Substitutions in a minibinder against an entomopoxvirus sulfhydryl oxidase

The target is a sulfhydryl oxidase from Entomopoxvirinae.

Target sequence, possibly a single domain: MDPKLWGAGAWLIIFELIYLFINKVNKDRSIYMYEIEKLKKTLYIICSTLPCPTCSEHAKKNINDNSIMSQNDINIILHFFIEMYNQFHSYNIIDRKKINNYWIPSS

Starting binder sequence: MSFEEALAIYEKELGVDRKAVKKLAEDYEGDPGGQILVLMAYTLKQQEDRTRKSVEKVFSQFDDDDEDTRKEKKIVKKVLFGEDDD

Computed backbone of the complex, before any changes:
């Protein structure tokens, strides 16, 4: 399979959306459940609407197989997208420790 | 997925402004990947809490120097900040 499933621009958007969510909930924990549902919906739509149909199918399958849409732990969601990115970009792997720098409220 | 199909989904599900996105996407006619990237970037723009510094920090995670990556970064910056990068 071609390791370039889709361009770096889409991945930049995905990770920036996640960081934006983290920054918002760190300032106001009461919006966590509203914002995480909005984030998950947005990320799913991005992954479902890729120009490459094979890419969209793989991304949707990965999201479904890992139950991401029912996940409420942002750490798990972030690591999932890092792992998916790393599967397809073996030459430029994102360091999880550089990305995983946020606080998530426990319930 | 075509740009028009994606736009309809984004408008229905995420409340994206169809007119604003179509205007931004005009420069990428014939490039459905670029037009869909405009859609994705517009979704981020709507959230209004991003900063240039935050965007550049994420951009630095993608060390690819190829021309496609630079083009995609430029599209995203244009949508978010209204700028053309040199």
């Amino acid at each position: 399979m071609d390791p370039k499933l889709w361009g770096a621009g889409a991945w930049l958007i995905i990770f920036e959306l996640i960081y934006l969510f983290i920054n918002k909930v760190n300032k106001d924990r009461s919006i966590y459940m509203y914002e995480i549902e909005k984030l998950k919906k947005t990320l799913y739509i991005i992954c479902s609407t890729l120009p490459c149909p094979t890419c969209s199918e793989h991304a949707k399958k990965n999201i479904n197989d890992n139950s991401i849409m029912s996940q409420n732990d942002i750490n798990i969601i972030l690591h999932f997208f890092i792992e998916m990115y790393n599967q397809f970009h073996s030459y430029n792997i994102i360091d999880r420790k550089k990305i995983n720098n946020y606080w998530i409220p426990s319930s | 997925m075509s740009f028009e199909e994606a736009l309809a989904i984004y408008e229905k599900e995420l409340g994206v402004d169809r007119k604003a996105v179509k205007k931004l996407a005009e420069d990428y006619e014939g490039d459905p990947g670029g037009q869909i990237l405009v859609l994705m970037a517009y979704t981020l723009k709507q959230q209004e809490d991003r900063t240039r510094k935050s965007v550049e920090k994420v951009f630095s995670q993608f060390d690819d120097d190829d021309e496609d990556t630079r083009k995609e970064k430029k599209i995203v910056k244009k949508v978010l900040f209204g700028e053309d990068d040199d």

All structures here are computed models of the two proteins together, and all binding outcomes are predictions rather than measurements.

Step 1. In the model, Leu44Phe renders the binder about as sticky toward the target as the starting design, which remains the incumbent, or best design so far. Leu44, in the binder's third helix, rests against target Ile13, Glu16 and Leu17. Phenylalanine keeps these neighbors and reaches target Leu20, but binder Gln47 leaves Leu20 and binder Phe59 leaves target Leu12. The larger ring seems to redistribute packing without improving it.

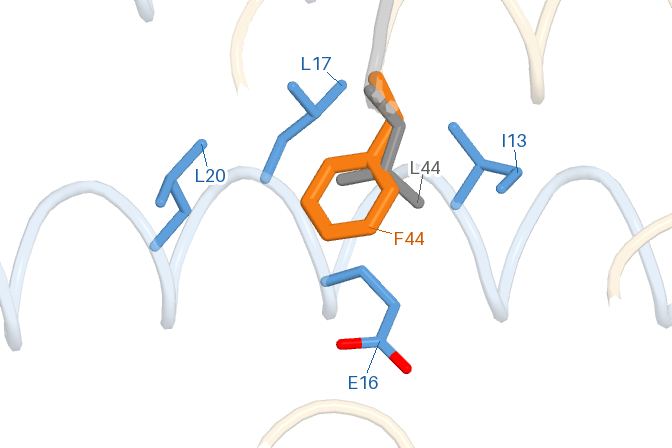
Leu44Phe, with the old side chain in gray, the new one in orange, and target Ile13, Glu16, Leu17 and Leu20 in blue. Only one of the repeated predictions is pictured each time, with dashes for its possible hydrogen bonds; the text follows the consensus of the predictions, so the two can differ.

Step 2. If Met40Arg is tested, it is expected to come out roughly level with the incumbent. Binder Met40, also in helix 3, lies against target Ala10, Ile13 and Ile46. Arginine gives up Ile46 but hydrogen-bonds to the backbone of target Ala8. The new bond may only offset the lost packing and the cost of bringing a charge into nonpolar surroundings. Methionine stays.

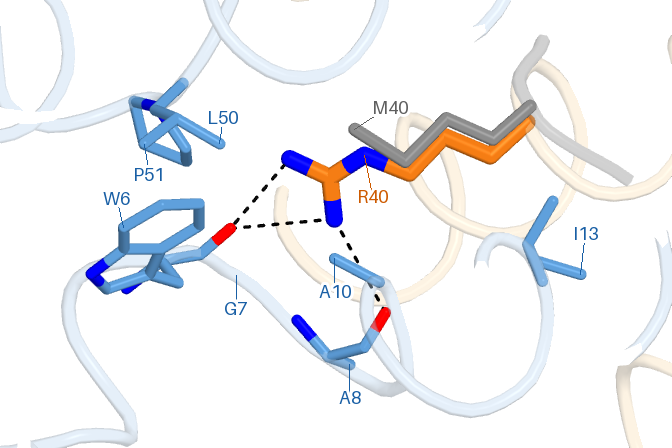
Met40Arg among target residues including Ala8, Ala10 and Ile13.

Step 3. The Ala41Phe variant is set against the incumbent, and its predicted binding is far inferior. Binder Ala41, in helix 3, only grazes target Ile13. With phenylalanine there, the binder cannot be placed reliably on the target, so no new contacts can be read. The ring may simply lack room, and alanine is retained.

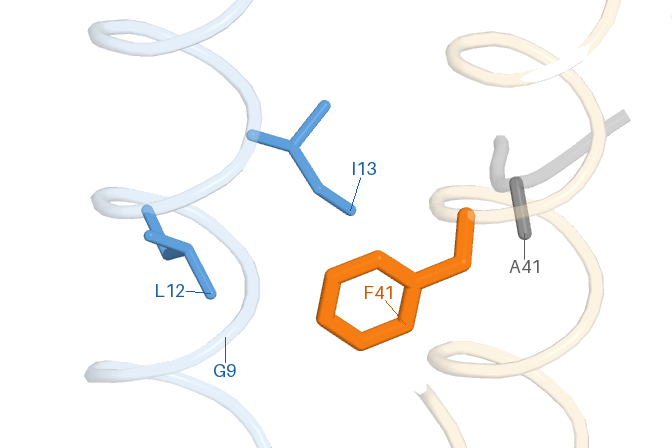
Ala41Phe beside target Gly9, Leu12 and Ile13.

Step 4. For Phe62Ala, Glu72Arg and Val76Leu together, predicted affinity is about flat. The binder's loop residue Phe62 nestles against target Trp11, Leu12, Phe15, Tyr85 and Ile94, while its helix 5 residue Glu72 hydrogen-bonds to the backbone of target Ala8 and Gly9. Neither replacement holds a lasting contact, whereas binder Leu76 meets target Ile13 as valine does. The binder also shifts, bringing its Leu37 to target Trp6. The contacts do not readily explain why such losses cost so little. The incumbent is unchanged.

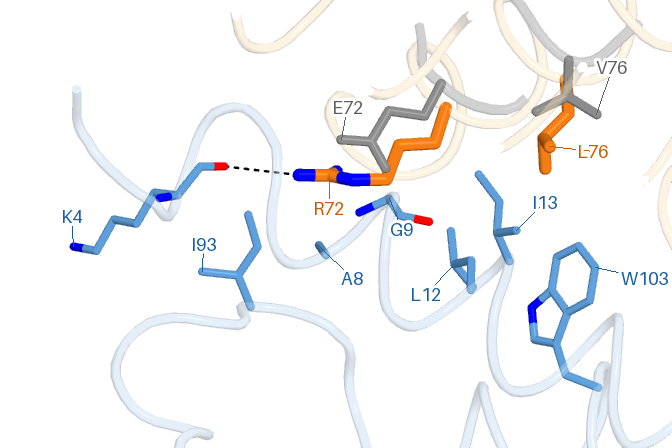
Glu72Arg and Val76Leu near target Ala8, Gly9, Leu12 and Ile13, with the old binder superimposed on the new pose.

Step 5. Together, Leu44Lys, Gln61Ala and Phe62Tyr are predicted to make the binder less sticky toward the target. Binder Lys44 keeps leucine's neighbors and adds a salt bridge to target Glu16. However, Ala61 in the binder's helix 4 loses glutamine's contact with target Ile99, and binder Tyr62 lies against target Lys98 instead of the hydrophobic patch around Trp11. Lost packing may outweigh the salt bridge, though no single substitution can be blamed. All are dropped.

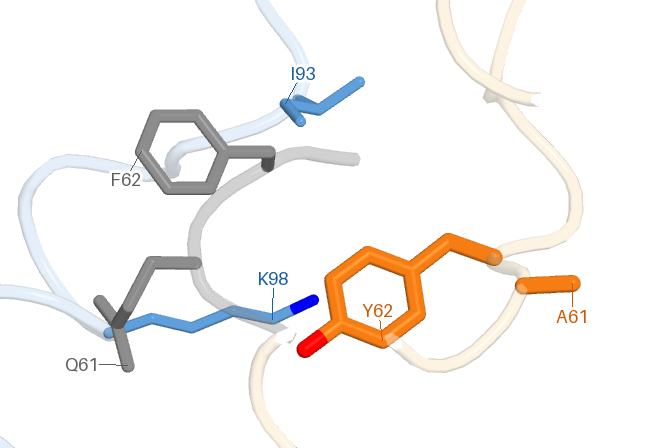
Phe62Tyr and Gln61Ala near target Ile93 and Lys98, with the old binder superimposed on the new pose.

Step 6. Put to the test, Leu44Trp is expected to fall behind the incumbent. Tryptophan keeps target Ile13, Glu16 and Leu17 and adds Leu12, but binder Val76 loses touch with target Ile13. Since phenylalanine is tolerated here, the still larger indole may be enough to disturb nearby packing. Leucine stays.

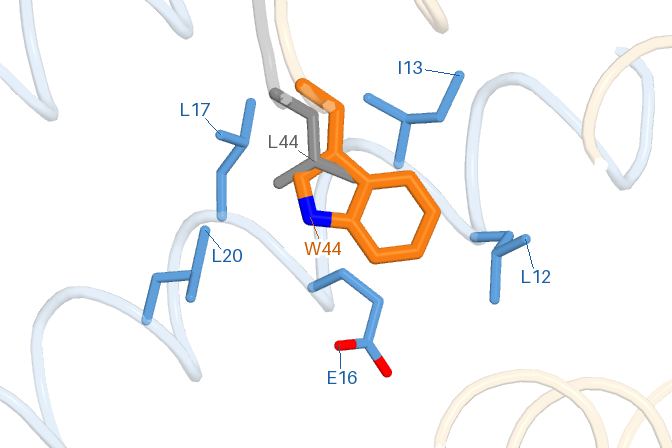
Leu44Trp with target Leu12, Ile13, Glu16, Leu17 and Leu20.

Step 7. A variant carrying Leu14Phe, Ala41Leu and Asp63Ala is compared with the incumbent, and its computed binding is far inferior. In the incumbent, Leu14 of helix 1 sits against target Thr42 and Ile45, while binder Ala41 and loop residue Asp63 merely brush target Ile13 and Asn92, respectively. The variant yields no trustworthy complex and is discarded. As in step 3, crowding at position 41 is a suspect, but the other substitutions could contribute.

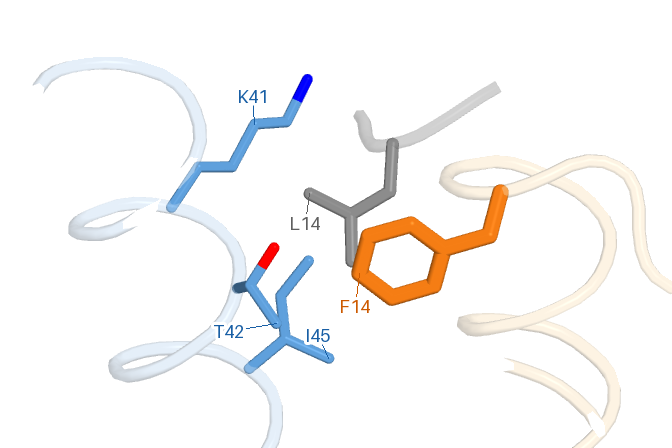
Leu14Phe beside target Lys41, Thr42 and Ile45.

Step 8. With Tyr10Met, Ser54Phe and Asp64Val, predicted affinity is sharply down. Binder Tyr10, in helix 1, covers target Ile45 and Ile46 and hydrogen-bonds to Thr49. The binder's Ser54, in helix 4, and Asp64, in a loop, hydrogen-bond to target Glu16 and Asn92, respectively. Nonpolar replacements would forfeit these bonds, but the variant's placement is too uncertain to show what happens, and the individual effects cannot be separated. None is kept.

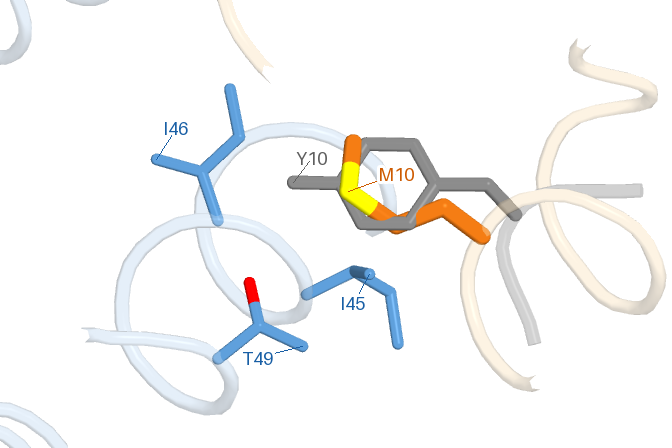
Tyr10Met beside target Ile45, Ile46 and Thr49.

Step 9. In the model, Glu72Phe leaves the binder scarcely more or less sticky. The ring exchanges glutamate's hydrogen bonds to the target backbone for packing against target Leu5 and Trp6, while staying beside Gly9. Binder Thr69 also loses target Ala8. This looks like an even trade, and the incumbent stands.

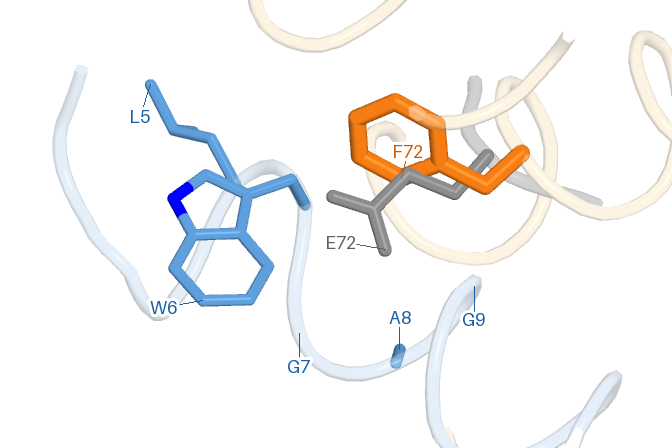
Glu72Phe along the target stretch from Leu5 to Gly9.

Step 10. If Leu14Trp, Gly34Leu and Arg50Tyr are tested together, they are expected to come out far ahead of the incumbent. Binder Trp14 touches target Thr42 and Ile45, as leucine does. Binder position 34, in helix 3, has no persistent target contact before or after, and loop position 50 still only skims target Glu16 and Leu20. Elsewhere, binder Asp49 gains a salt bridge to target Lys24, and binder Lys57 and Val58 reach target Tyr19 and Phe15. The substituted residues' own contacts do not explain the gain, which may come indirectly through the binder's shape. This variant becomes the incumbent.

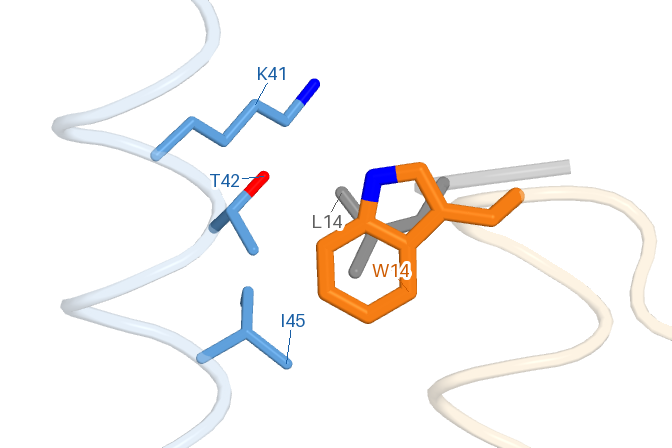
Leu14Trp beside target Lys41, Thr42 and Ile45.

Step 11. Set against the new incumbent, Ser54Lys shows inferior predicted binding. Binder Ser54 hydrogen-bonds to target Glu16 and leans on Tyr19. Lysine keeps Tyr19 but loses the bond and puts its positive charge near target Lys27. The salt bridge from binder Asp49 to target Lys24 also disappears. Repulsion and lost polar contacts plausibly share the blame, so serine stays.

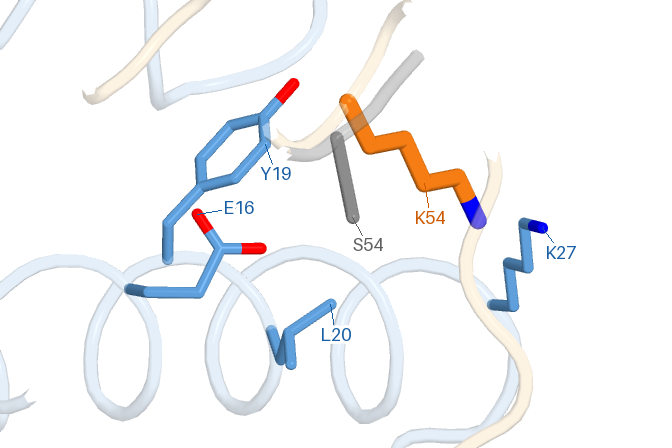
Ser54Lys with target Glu16, Tyr19, Leu20 and Lys27.

Step 12. For Trp14Leu, predicted affinity is up. The restored leucine contacts target Lys41 as well as Thr42 and Ile45, binder Ile9 meets target Ile45, and binder Glu13 regains a backbone hydrogen bond with target Lys41. Some contacts lapse, including binder Met40 with target Ile13, but the smaller side chain seems to seat helix 1 better. This new incumbent differs from the start only by Gly34Leu and Arg50Tyr, so that pair accounts for its advantage, in unknown shares.

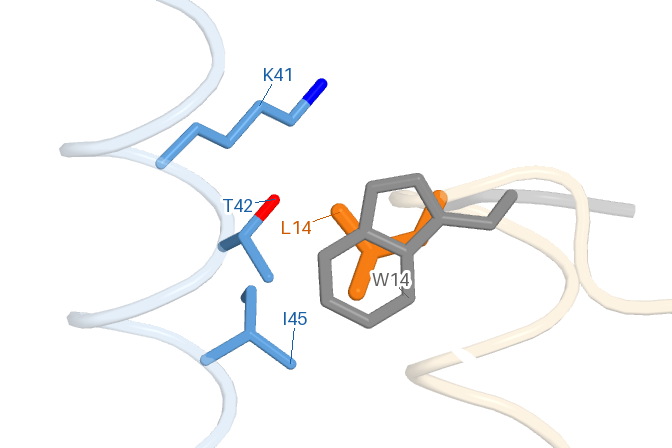
Trp14Leu beside target Lys41, Thr42 and Ile45.

Step 13. Glu13Asp leaves the modeled binder about as sticky as before. The shorter acid in helix 1 loses the salt bridge to target Lys41, but preserves the backbone hydrogen bond with it and the packing against target Ile45. The bridge probably adds little, as is common where water competes for charged groups. Glutamate is retained.

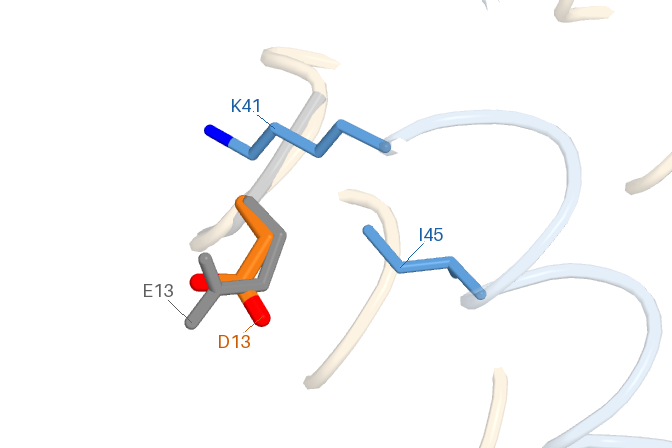
Glu13Asp beside target Lys41 and Ile45.

Step 14. If tested, Ile36Leu is expected to finish about level with the incumbent. Either side chain extends from the binder's helix 3 to target Pro51, suggesting that this nonpolar contact is insensitive to where the chain branches. Isoleucine stays.

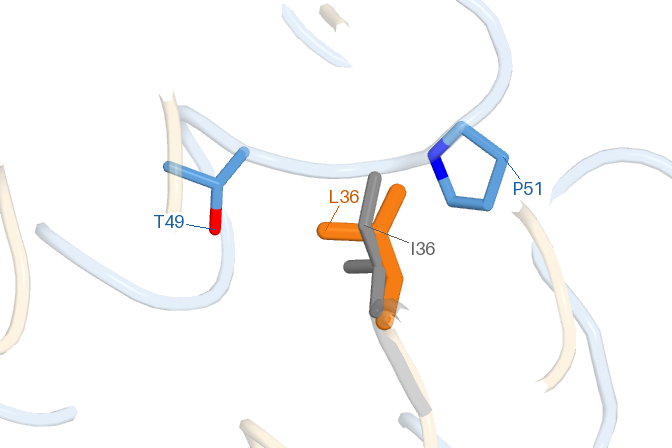
Ile36Leu beside target Thr49 and Pro51.

Step 15. The Glu72Gln variant is weighed against the incumbent, and its computed binding is superior. In the incumbent, Glu72 bonds to the target backbone only at Gly9. Glutamine hydrogen-bonds to the backbone of target Lys4, Leu5, Gly7, Ala8 and Gly9, and lies against Leu5 and Trp6. Its neutral amide can both donate and accept hydrogen bonds, which probably suits this stretch better than the side chains of glutamate (an acceptor), arginine (a donor) or phenylalanine (neither). The substitution is carried forward.

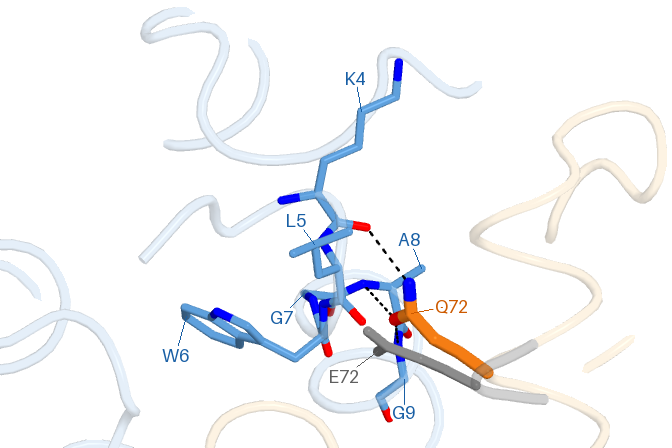
Glu72Gln along the target stretch from Lys4 to Gly9.

Step 16. With Val55Phe, predicted affinity is down. Binder Val55, in helix 4, hardly reaches target Glu16, and phenylalanine adds only a glancing contact with target Leu12. Nearby, binder Asp49 loses its packing against target Leu20 and its salt bridge to Lys24. Binder Gln47 takes over these partners and binder Tyr50 hydrogen-bonds to target Glu16, apparently without making up the loss. The ring may force a less favorable local arrangement, and valine stays.

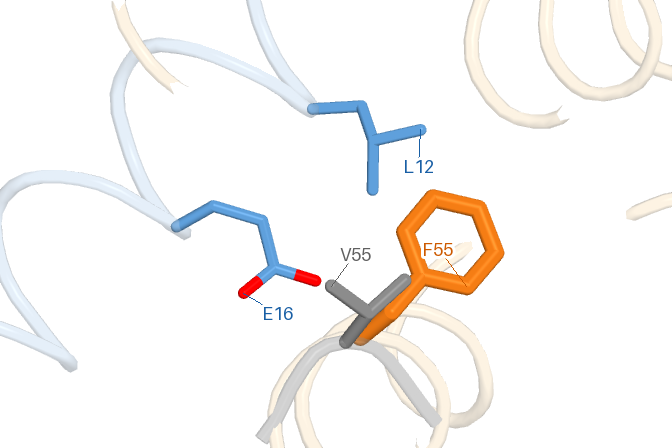
Val55Phe beside target Leu12 and Glu16.

The best design overall comes from step 15. It carries Gly34Leu, Arg50Tyr and Glu72Gln, has a confidently modeled interface, and is predicted to bind far better than the start.

Final binder sequence: MSFEEALAIYEKELGVDRKAVKKLAEDYEGDPGLQILVLMAYTLKQQEDYTRKSVEKVFSQFDDDDEDTRKQKKIVKKVLFGEDDD

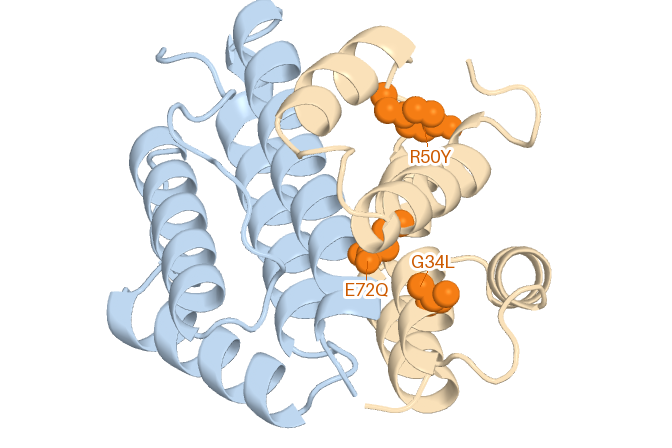
The final complex, with the target in pale blue, the binder in pale orange, and the side chains from Gly34Leu, Arg50Tyr and Glu72Gln as orange spheres.

Against this target, the predictions favor a largely nonpolar face with side chains sized to fit. Binder Ile9, Tyr10 and Leu14 cover the target surface around Ile45, with leucine preferred to tryptophan at position 14. Binder Met40, Leu44, Val58, Phe59, Phe62 and Val76 line the target helix from Ala10 to Leu17. There is some latitude: the binder tolerates aspartate at 13, leucine at 36, arginine at 40, phenylalanine at 44 and, in one combination, alanine at 62.

Around that face, the predictions favor glutamine at binder position 72 for the target's N-terminal backbone, and a small hydrogen-bonding serine at 54 for target Glu16. They also favor binder Leu34 and Tyr50 as a pair, despite little direct contact, and the best designs keep binder Asp49 paired with target Lys24. They disfavor phenylalanine at binder positions 41 and 55, tryptophan at 44, lysine at 54, and removing the polar groups at 10, 54 and 64 all at once.